User: Which surface does this antibody Fv cover on its target, an NAD(P)-binding protein from Agaricomycetes?

Target: MASPNLAIPSLFNVKGKIVLVTGGSSGIGKMIAGGFAQNGAKVYIASRKESQLKEAVAELSKDATGSVHYIVANVGVSTFL

Starting Fv: VH: QVQLVQSGAEVKKPGSSVKVSCKASGGTFDLNVFSWVRQAPGQGLEWMGWILSVFSITNYAQKFQGRVIITADESSNTAYMELNSLKSEDTAVYYCAKAMTDPETGSINGYNLALEIWGQGTMVTVSS VL: DIVLTQTPLSLPVSLGDQASISCRSSQSVVDDDGNTSLHWYLQKPGQSPKLLIYKVSNRLSGVPDRFSGSGSGTDFTLKISRVEAEDLGVYFCSQGDYNHPITFGAGTKLELK

Structure prediction before any mutation:
């Protein structure tokens, strides 16, 4: 009985991809942003609170093989997409 | 220090199009918001639109909607503004300008699109 | 669009005078977090505009402390405590965030009497 390989590196290659994570300064969004950044993605996180974004970028960048950046905005507004 | 260098002056006939380039140099930025602002002779400043270059997200002034196309080439850190169906009242100096970024992170605050760095301007003359 | 009304449109001064320029917005330029997207530019003759003050009162690096910005809600003021020759030109207030078209006031020409 063999389990399928469902690891992120075997399913998705995000190296060099540009990823926007709304609400990525805390909680589940921050974990997702971290995962993409540790796998070589250029990650942008967005929320209203610049101080929270700065802290999250600093923390997530420690282990990133990609990069982490932020945009201060109200992510419930349709102006980004 | 970032500098914005624009393409040279142009003389155009009514009904034609113009495409002005704006190259950012002298720094490394992953995120740029470029605005285009024009100034007719002896007149004030008129915002035309901006682009968030990394995502190619644009916002145009209603006056120019349908006539202006703003694009960016992230690999060359160059923004472009194309204005179509030129009229004599489009005679102006066209500026590109880069929104303020955080000096430590290079990131953008969408609530502060103050135009920190300006290009030298490009004179576009539309005459018969 | 948010309309910015500057007064006066022309401001004749003598060197050393204090100068005061008003900018009034047609609606609030304050975001939900209390940040105000109101900025001031100077355009000297034959030059590109230059940012002086961002978010009401923050001087850009290299701007002399004789420049000060103030205001809240819809009423904003730029003051120059002692006008110098290099301060002459046209001053524009501006507002802009990602949700609104960027707009400029019509300008205030600071010129010698």
């Amino acid at each position: 009985m063999a389990s399928p390989n469902l690891a992120i590196p075997s399913l998705f290659n995000v190296k060099g991809k540009i990823v926007l994570v709304t609400g990525g300064s805390s909680g589940i969004g921050k974990m997702i942003a971290g995962g993409f950044a540790q796998n070589g993605a250029k990650v942008y996180i967005a929320s209203r609170k610049e101080s929270q974004l700065k802290e999250a970028v600093a923390e997530l960048s420690k282990d990133a093989t990609g990069s982490v950046h932020y945009i201060v905005a109200n992510v419930g507004v349709s102006t980004f997409l | 220090q970032v500098q914005l260098v624009q393409s040279g002056a142009e003389v155009k006939k009514p009904g034609s199009s113009v495409k002005v380039s704006c190259k950012a140099s002298g720094g490394t930025f992953d995120l740029n918001v470029f605005s285009w602002v024009r100034q007719a002779p002896g007149q004030g400043l008129e915002w035309m639109g901006w682009i968030l270059s990394v995502f190619s997200i644009t916002n145009y002034a209603q006056k120019f909607q349908g006539r202006v196309i703003i694009t960016a080439d992230e690999s060359s850190n160059t923004a472009y503004m194309e204005l179509n169906s030129l009229k004599s009242e489009d005679t102006a100096v066209y500026y590109c300008a880069k929104a303020m970024t955080d000096p430590e992170t290079g990131s953008i605050n969408g609530y502060n699109l103050a135009l920190e760095i300006w290009g030298q301007g490009t004179m576009v003359t539309v005459s018969s | 669009d948010i309309v910015l009304t500057q007064t006066p449109l022309s401001l004749p001064v003598s060197l050393g005078d204090q100068a005061s320029i008003s900018c009034r917005s047609s609606q609030s330029v304050v975001d939900d977090d209390g940040n105000t997207s109101l900025h001031w530019y100077l355009q000297k003759p034959g030059q590109s505009p230059k940012l002086l003050i961002y978010k009401v009162s923050n001087r850009l690096s290299g701007v002399p402390d004789r420049f000060s910005g103030s205001g809240s809600g819809t009423d904003f003021t730029l003051k120059i405590s002692r006008v110098e020759a290099e301060d002459l030109g046209v001053y524009f207030c501006s507002q802009g965030d990602y949700n609104h078209p960027i707009t400029f006031g019509a300008g205030t020409k600071l010129e010698l009497k």

Expert: It covers a patch of strands and neighbouring loops. The heavy chain (HC) lays CDR-H3 along target Tyr70 to Asn74 and CDR-H2 against Ile18, Leu20, Tyr44 and Phe80. The light chain (LC) reaches Arg48, Lys49 and the loop around Asn74. Numbering is sequential along each chain, and residues without a chain label are the target's. All structures and binding outcomes here are computed, not measured.

User: What happens with HC p.Asp30Gln, p.Val54Met and p.Asn109Trp together?

Expert: Predicted affinity is lower, so the starting design stays. HC Asp30 hydrogen-bonds to target Tyr44 and His69, HC Val54 rests against Ile18 and Tyr44, and HC Asn109 against Val72. Larger side chains may crowd these sites, but the mutant cannot be placed reliably.

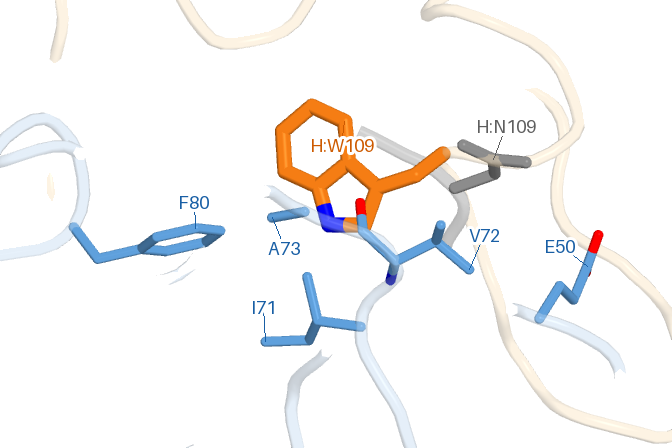
HC p.Asn109Trp is overlaid on the earlier pose near target Glu50 and Val72, with the old side chain gray, the new orange and the target blue. Throughout, dashed lines are the polar contacts of just the one model drawn; the text counts only contacts that most of the models share.

User: And LC p.Pro101Asp alone?

Expert: It is computed to be unfavorable. This CDR-L3 proline makes no consistent contact and the mutant's pose is uncertain, so contacts offer no explanation.

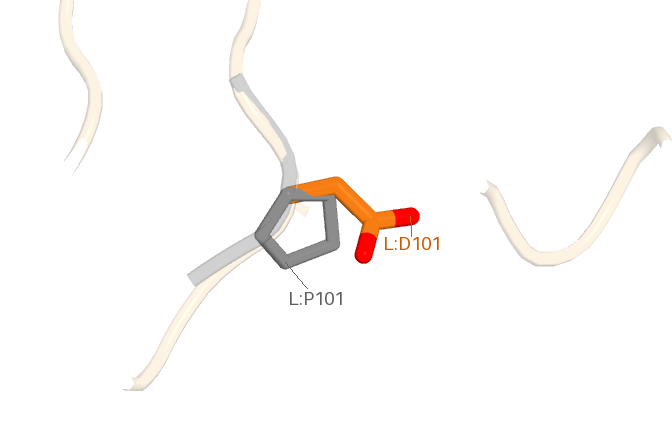
LC p.Pro101Asp is overlaid on the earlier pose, with no target residue close enough to draw.

User: What does LC p.Tyr98Phe do in the same loop?

Expert: It gives a predicted gain and becomes the best design so far. The tyrosine touches target Ala73, Asn74, Val77 and Phe80 and hydrogen-bonds to the Asn74 backbone. Phenylalanine keeps only Ala73 and Phe80, while HC Thr105 gains a hydrogen bond to Tyr70. The hydroxyl appears dispensable beside these nonpolar neighbours.

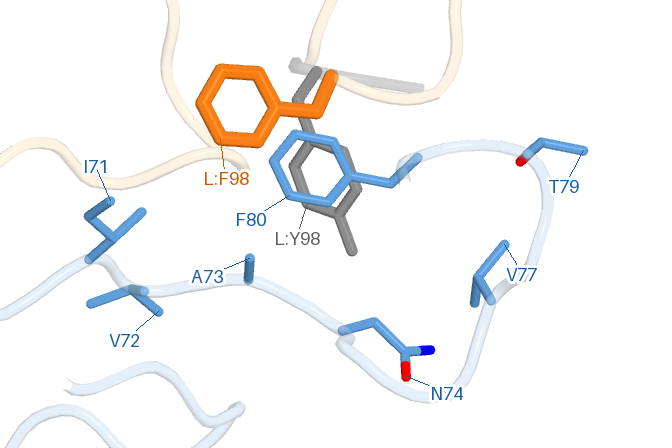
LC p.Tyr98Phe is shown with target Ala73, Asn74, Val77 and Phe80.

User: How does HC p.Gly110Gln fare?

Expert: It scores far below the best design so far. The CDR-H3 glycine pairs backbone to backbone with target Val72, and the mutant has no dependable pose. A polar amide may be poorly accommodated against this largely nonpolar stretch.

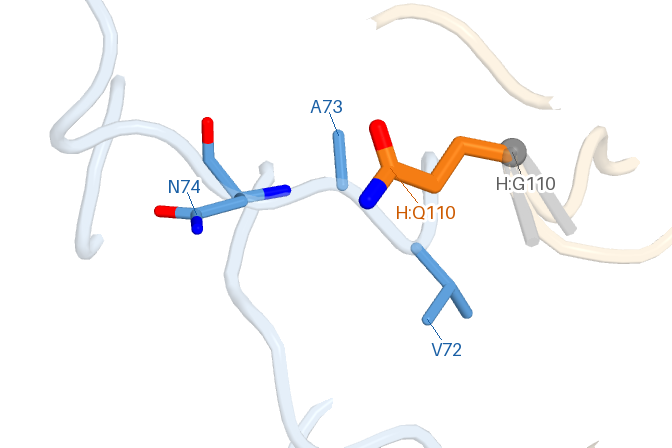
HC p.Gly110Gln is shown with target Val72, Ala73 and Asn74.

User: What about HC p.Thr105Val and p.Ser107Gly with LC p.Phe98Met?

Expert: The predicted effect is strongly negative. HC Thr105 hydrogen-bonds to target Tyr70 and HC Ser107 to its backbone, while LC Phe98 meets Ala73 and Phe80. Removing the hydroxyls and the ring could loosen both sites, though the mutant's placement is too uncertain to tell.

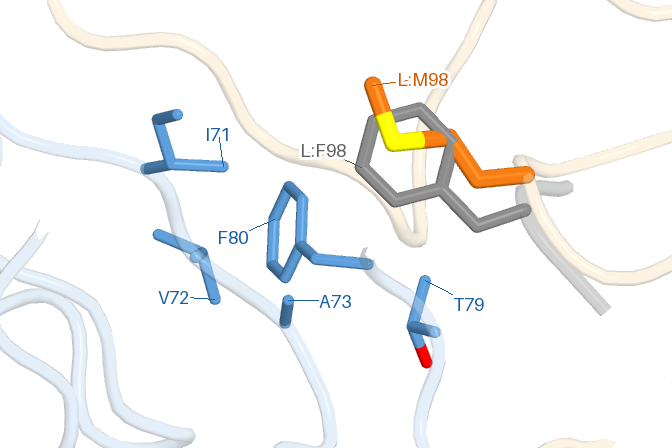
LC p.Phe98Met is shown with target Ala73 and Phe80.

User: Suppose we combine HC p.Leu52Lys, p.Val54Ile and p.Asp102Asn?

Expert: That brings a predicted loss, with no trustworthy pose. HC Leu52 grazes target Ile71 and Phe80, a greasy setting for lysine, and HC Val54 contacts Ile18 and Tyr44. Neutralizing HC Asp102 would ease repulsion from Glu50 but forfeit a salt bridge to Lys54. These effects cannot be separated.

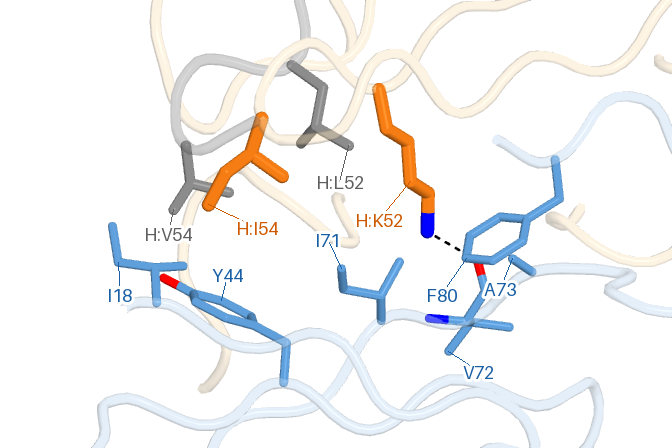
HC p.Leu52Lys and p.Val54Ile are shown with target Ile18, Tyr44, Ile71 and Phe80.

User: And HC p.Asp30Tyr with LC p.Phe98Met and p.Asn99Gln?

Expert: Predicted affinity is much lower. In the best design so far, HC Asp30 forms a salt bridge with target Lys42, which tyrosine cannot do. LC Phe98 contacts Ala73 and Phe80, and LC Asn99 touches Val77 and hydrogen-bonds to Thr79. The replacements' contacts are unresolved.

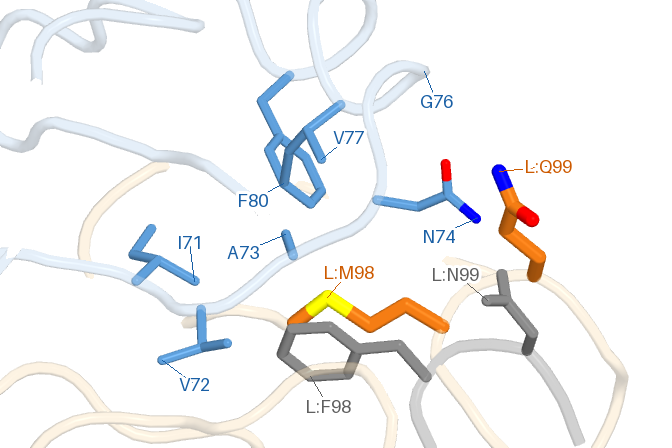
LC p.Phe98Met and p.Asn99Gln are shown with target Ala73, Val77 and Phe80.

User: What comes of HC p.Gly110Leu with LC p.Asp33Glu?

Expert: The pair is computed to be favorable, and both carry forward. HC Leu110 keeps the backbone bond to target Val72 and adds contact with Ile71, suggesting room for a hydrophobic side chain. In CDR-L1, the longer LC Glu33 trades a salt bridge with Arg48 for contact with Lys49 and hydrogen bonds to Ser51 and the Glu50 backbone. HC Thr105 and HC Ile108 gain backbone bonds to His69 and Tyr70 respectively, while HC Asp102 leaves Glu50 and Lys54. Either mutation could be responsible.

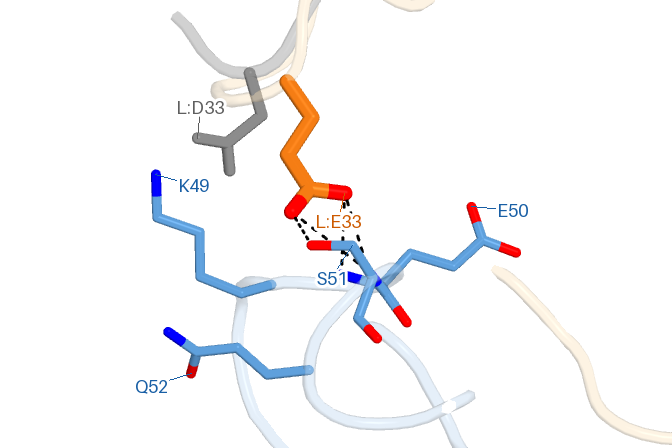
LC p.Asp33Glu is shown near target Lys49, Glu50 and Ser51, with the old binder overlaid on the new pose.

User: How about HC p.Thr58Val with LC p.Phe98Asp?

Expert: This mutant scores below the best design so far. HC position 58 has no lasting contact either way. LC Phe98, now against target Asn74 and Thr79, gives way to an aspartate that hydrogen-bonds to Asn74. Elsewhere, HC Val54 loses Tyr44, HC Phe55 loses Ile71 and HC Thr105 loses its His69 bond, which may outweigh the new bonding.

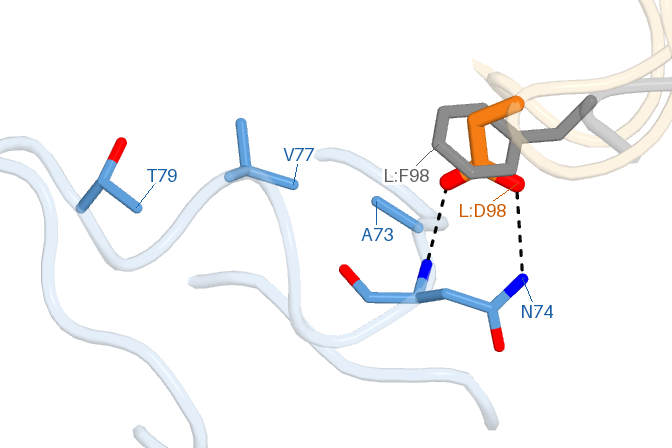
LC p.Phe98Asp is shown with target Asn74 and Thr79.

User: And LC p.Phe98Asp with LC p.Gly96Val and HC p.Leu52Ile?

Expert: Predicted affinity is higher, making this the best design so far. HC Ile52 rests against target Phe80, whereas leucine only brushed Ile71. LC Asp98 bonds to Asn74 through its own backbone, and LC position 96 stays out of contact. HC Phe29 gains a backbone bond to Lys42 and HC Phe55 reaches Val19, although LC Asp32 loses a salt bridge to Arg48. The aspartate's value seems to depend on the accompanying mutations.

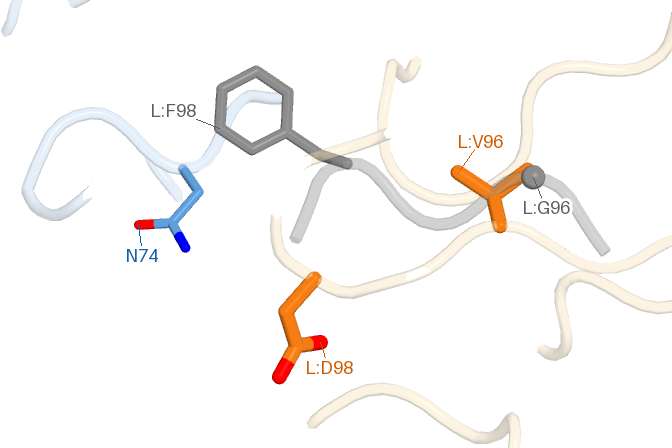
LC p.Phe98Asp and p.Gly96Val are shown near target Asn74, with the old binder overlaid on the new pose.

User: What follows from HC p.Thr105Glu with LC p.Asp98Asn and p.Asn99Leu?

Expert: The predicted effect is negative. HC Glu105 preserves the backbone bond to target His69. However, both LC positions lose their hydrogen bonds to Asn74, and LC His100 lets go of Ala73 and Asn74. CDR-L3 disengaging is a plausible cause.

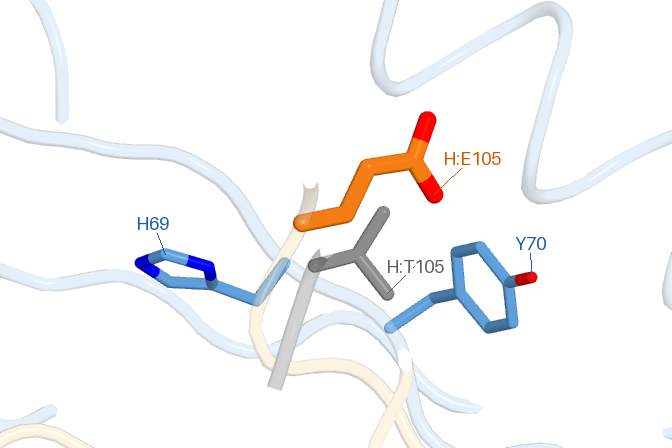
HC p.Thr105Glu is shown with target His69 and Tyr70.

User: What if HC p.Ser107Gly and p.Asn109Leu accompany LC p.Asp98Gly?

Expert: There is a predicted loss, and the pose shifts. HC Gly107 lacks the serine's bond to the target Tyr70 backbone, and LC Gly98 only skims Asn74 and Gly76. HC Leu109 still meets Val72, but the backbone bonds from HC Phe29 to Lys42 and HC Thr105 to His69 disappear. The glycines may leave the loops too flexible.

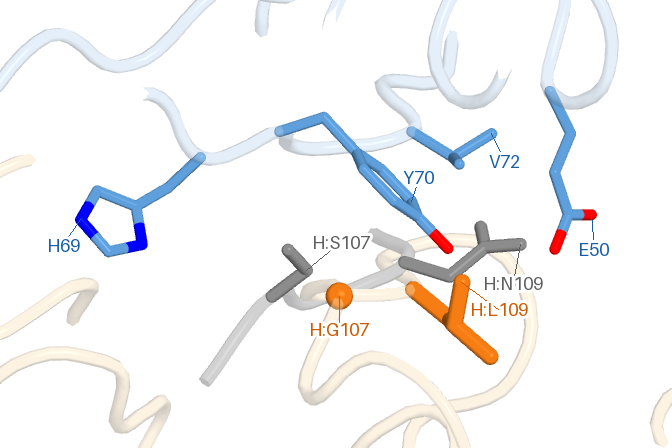
HC p.Asn109Leu and p.Ser107Gly are shown with target Glu50, Tyr70 and Val72.

User: And HC p.Ser56Gly and p.Thr58Val with LC p.Pro101Asp?

Expert: The combination scores above the best design so far and replaces it. None of these positions had a regular contact, and afterwards only HC Val58 lightly touches target Thr79. HC Trp50 also gains Thr79, while LC Asn99 loses its Asn74 bond. Contacts explain little here, and two of these mutations appeared in unfavorable mutants, so context probably matters.

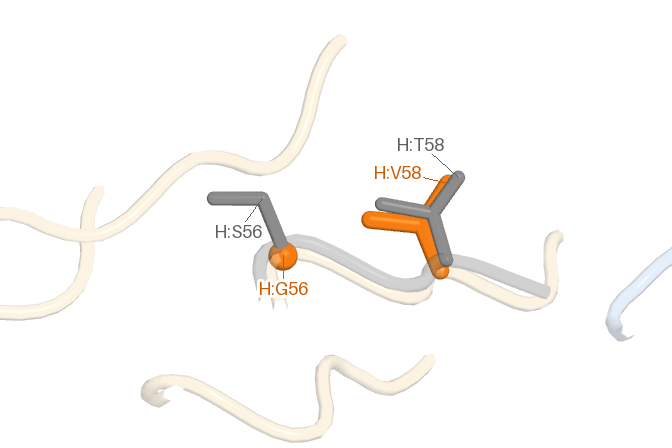
HC p.Thr58Val and p.Ser56Gly are shown, with no target residue close enough to draw.

User: What is the effect of HC p.Ile57Val, p.Leu110Asp and p.Tyr111Trp?

Expert: They are computed to be highly unfavorable, and the pose becomes unreliable. HC Ile57 covers target Thr79 and Phe80, and HC Tyr111 lies along Val72 to Asn74, bonding to the Asn74 backbone. HC Leu110 sits among Ile71, Ala73 and Phe80, where burying a charge should be costly. That fits the earlier glutamine result, though the aspartate is not isolated.

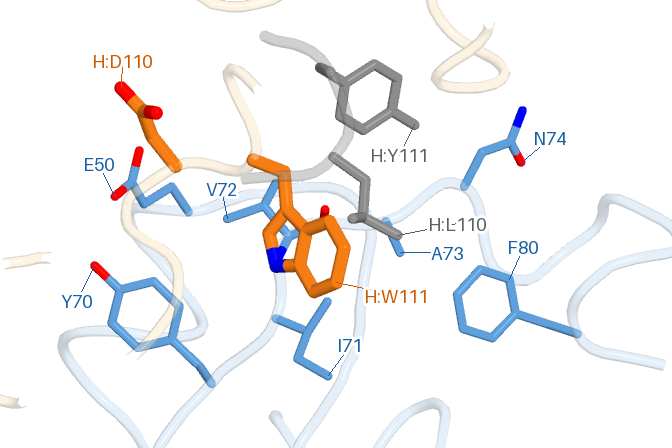
HC p.Tyr111Trp and p.Leu110Asp are overlaid on the earlier pose near target Ile71, Val72, Ala73, Asn74 and Phe80.

User: How do HC p.Val58Asn and p.Ile108Phe do with LC p.Asp98Trp?

Expert: Predicted affinity is lower. Each position keeps its partners: HC Asn58 grazes target Thr79, HC Phe108 touches Ile71 and pairs with the Tyr70 and Val72 backbone, and LC Trp98 holds Asn74. The larger rings gain nothing evident. Meanwhile LC Glu33 loses its bond to the Ser51 side chain and approaches the like-charged Glu50, which may contribute.

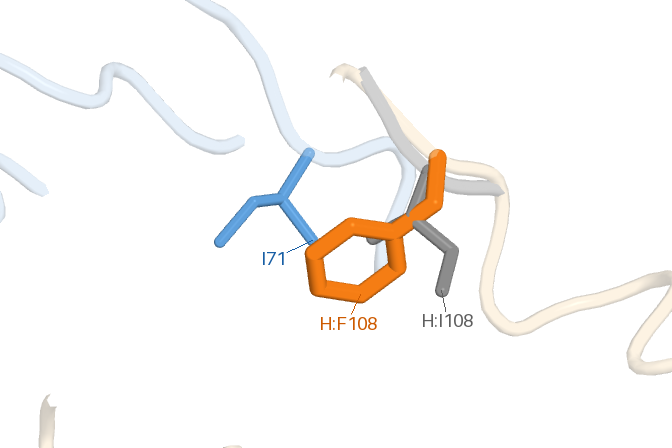
HC p.Ile108Phe is shown with target Ile71.

User: And HC p.Asp30Tyr, p.Ser107Leu and p.Leu110Met?

Expert: The result is a large predicted loss. HC Tyr30 gives up a faint contact with target Lys42, and HC Leu107 extends from Tyr70 to His69. HC Met110 keeps the Val72 backbone bond but loses Phe80. HC Thr105 loses its His69 bond, HC Ile108 leaves Ile71, LC Asp32 loses a salt bridge to Lys49, and HC Asp102 nears Glu50. CDR-H3 may be seated less well, even though methionine is hydrophobic.

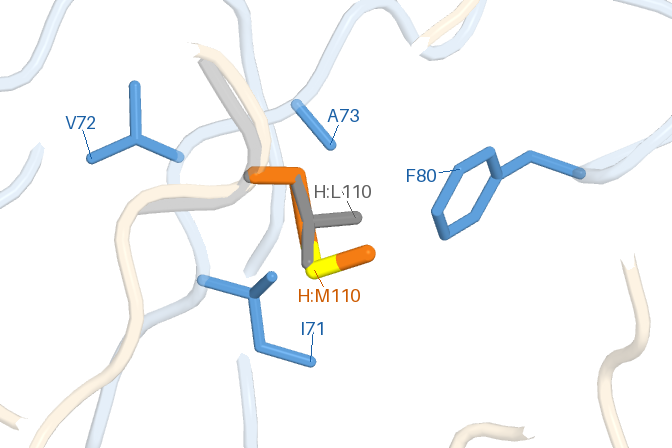
HC p.Leu110Met is shown with target Ile71, Val72, Ala73 and Phe80.

User: What about HC p.Thr101Ile with LC p.Asp32Glu and p.Val56Ala?

Expert: The predicted effect is positive, and all three are kept. HC position 101 and LC position 56 make no persistent contact before or after. LC Glu32 trades the salt bridge to target Lys49 for glancing contact with Arg48 and Lys49. HC Asp30 gains Ile18 and HC Asn109 hydrogen-bonds to Glu50, so the benefit may be indirect.

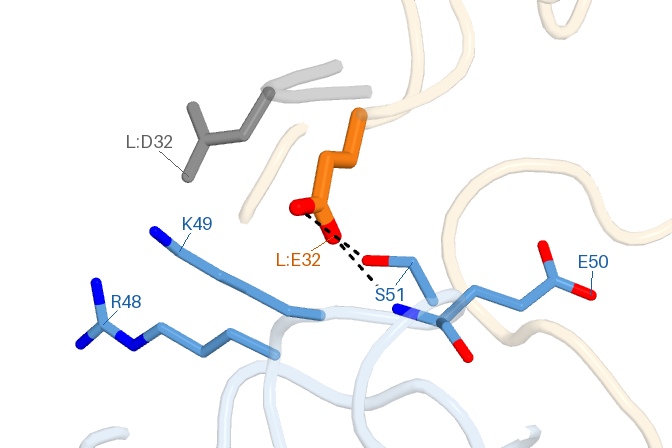
LC p.Asp32Glu is shown with target Arg48 and Lys49.

User: Which design is best overall?

Expert: That mutant, which scores far above the start and has a confidently modelled interface. It carries HC p.Leu52Ile, p.Ser56Gly, p.Thr58Val, p.Thr101Ile and p.Gly110Leu, with LC p.Asp32Glu, p.Asp33Glu, p.Val56Ala, p.Gly96Val, p.Tyr98Asp and p.Pro101Asp.

Its sequence: VH: QVQLVQSGAEVKKPGSSVKVSCKASGGTFDLNVFSWVRQAPGQGLEWMGWIISVFGIVNYAQKFQGRVIITADESSNTAYMELNSLKSEDTAVYYCAKAMIDPETGSINLYNLALEIWGQGTMVTVSS VL: DIVLTQTPLSLPVSLGDQASISCRSSQSVVDEEGNTSLHWYLQKPGQSPKLLIYKASNRLSGVPDRFSGSGSGTDFTLKISRVEAEDLGVYFCSQVDDNHDITFGAGTKLELK

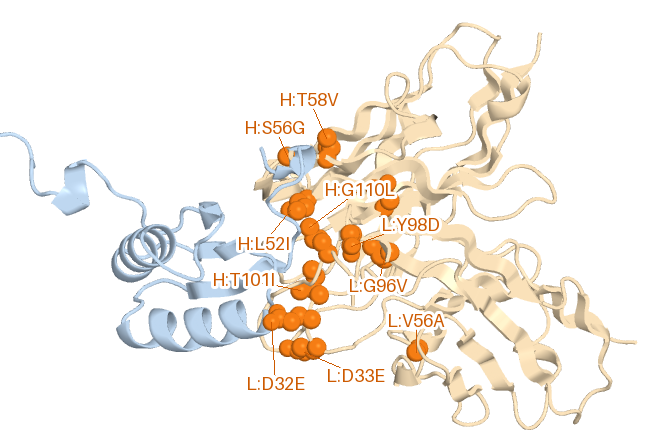
The final complex has the target in pale blue, the binder in pale orange and side chains that differ from the start as orange spheres.

User: What does this target want from a binder?

Expert: The predictions favor a CDR-H3 that pairs its backbone with target Tyr70 and Val72, through HC Ile108 and HC Leu110, whose aliphatic side chains cover Ile71, Ala73 and Phe80. Small polar HC Ser107 and HC Asn109 add hydrogen bonds to Tyr70 and Glu50, and aromatic HC Tyr111 extends the interface to Asn74.

Around that core, they favor hydrophobic HC Leu31, HC Val54 and HC Phe55 over the Ile18, Leu20 and Tyr44 patch, with HC Trp50 and HC Ile57 at Thr79 and Phe80. Acidic HC Asp30 suits Lys42, and LC Asp98 and LC His100 hold Asn74 through backbone hydrogen bonds.

They argue against polar or charged side chains at HC position 110, tyrosine at HC position 30, glycine at HC position 107, and changes that detach CDR-L3 from Asn74. Of these, only glutamine at HC position 110 is tested alone, so the rest are inferences from combined mutations.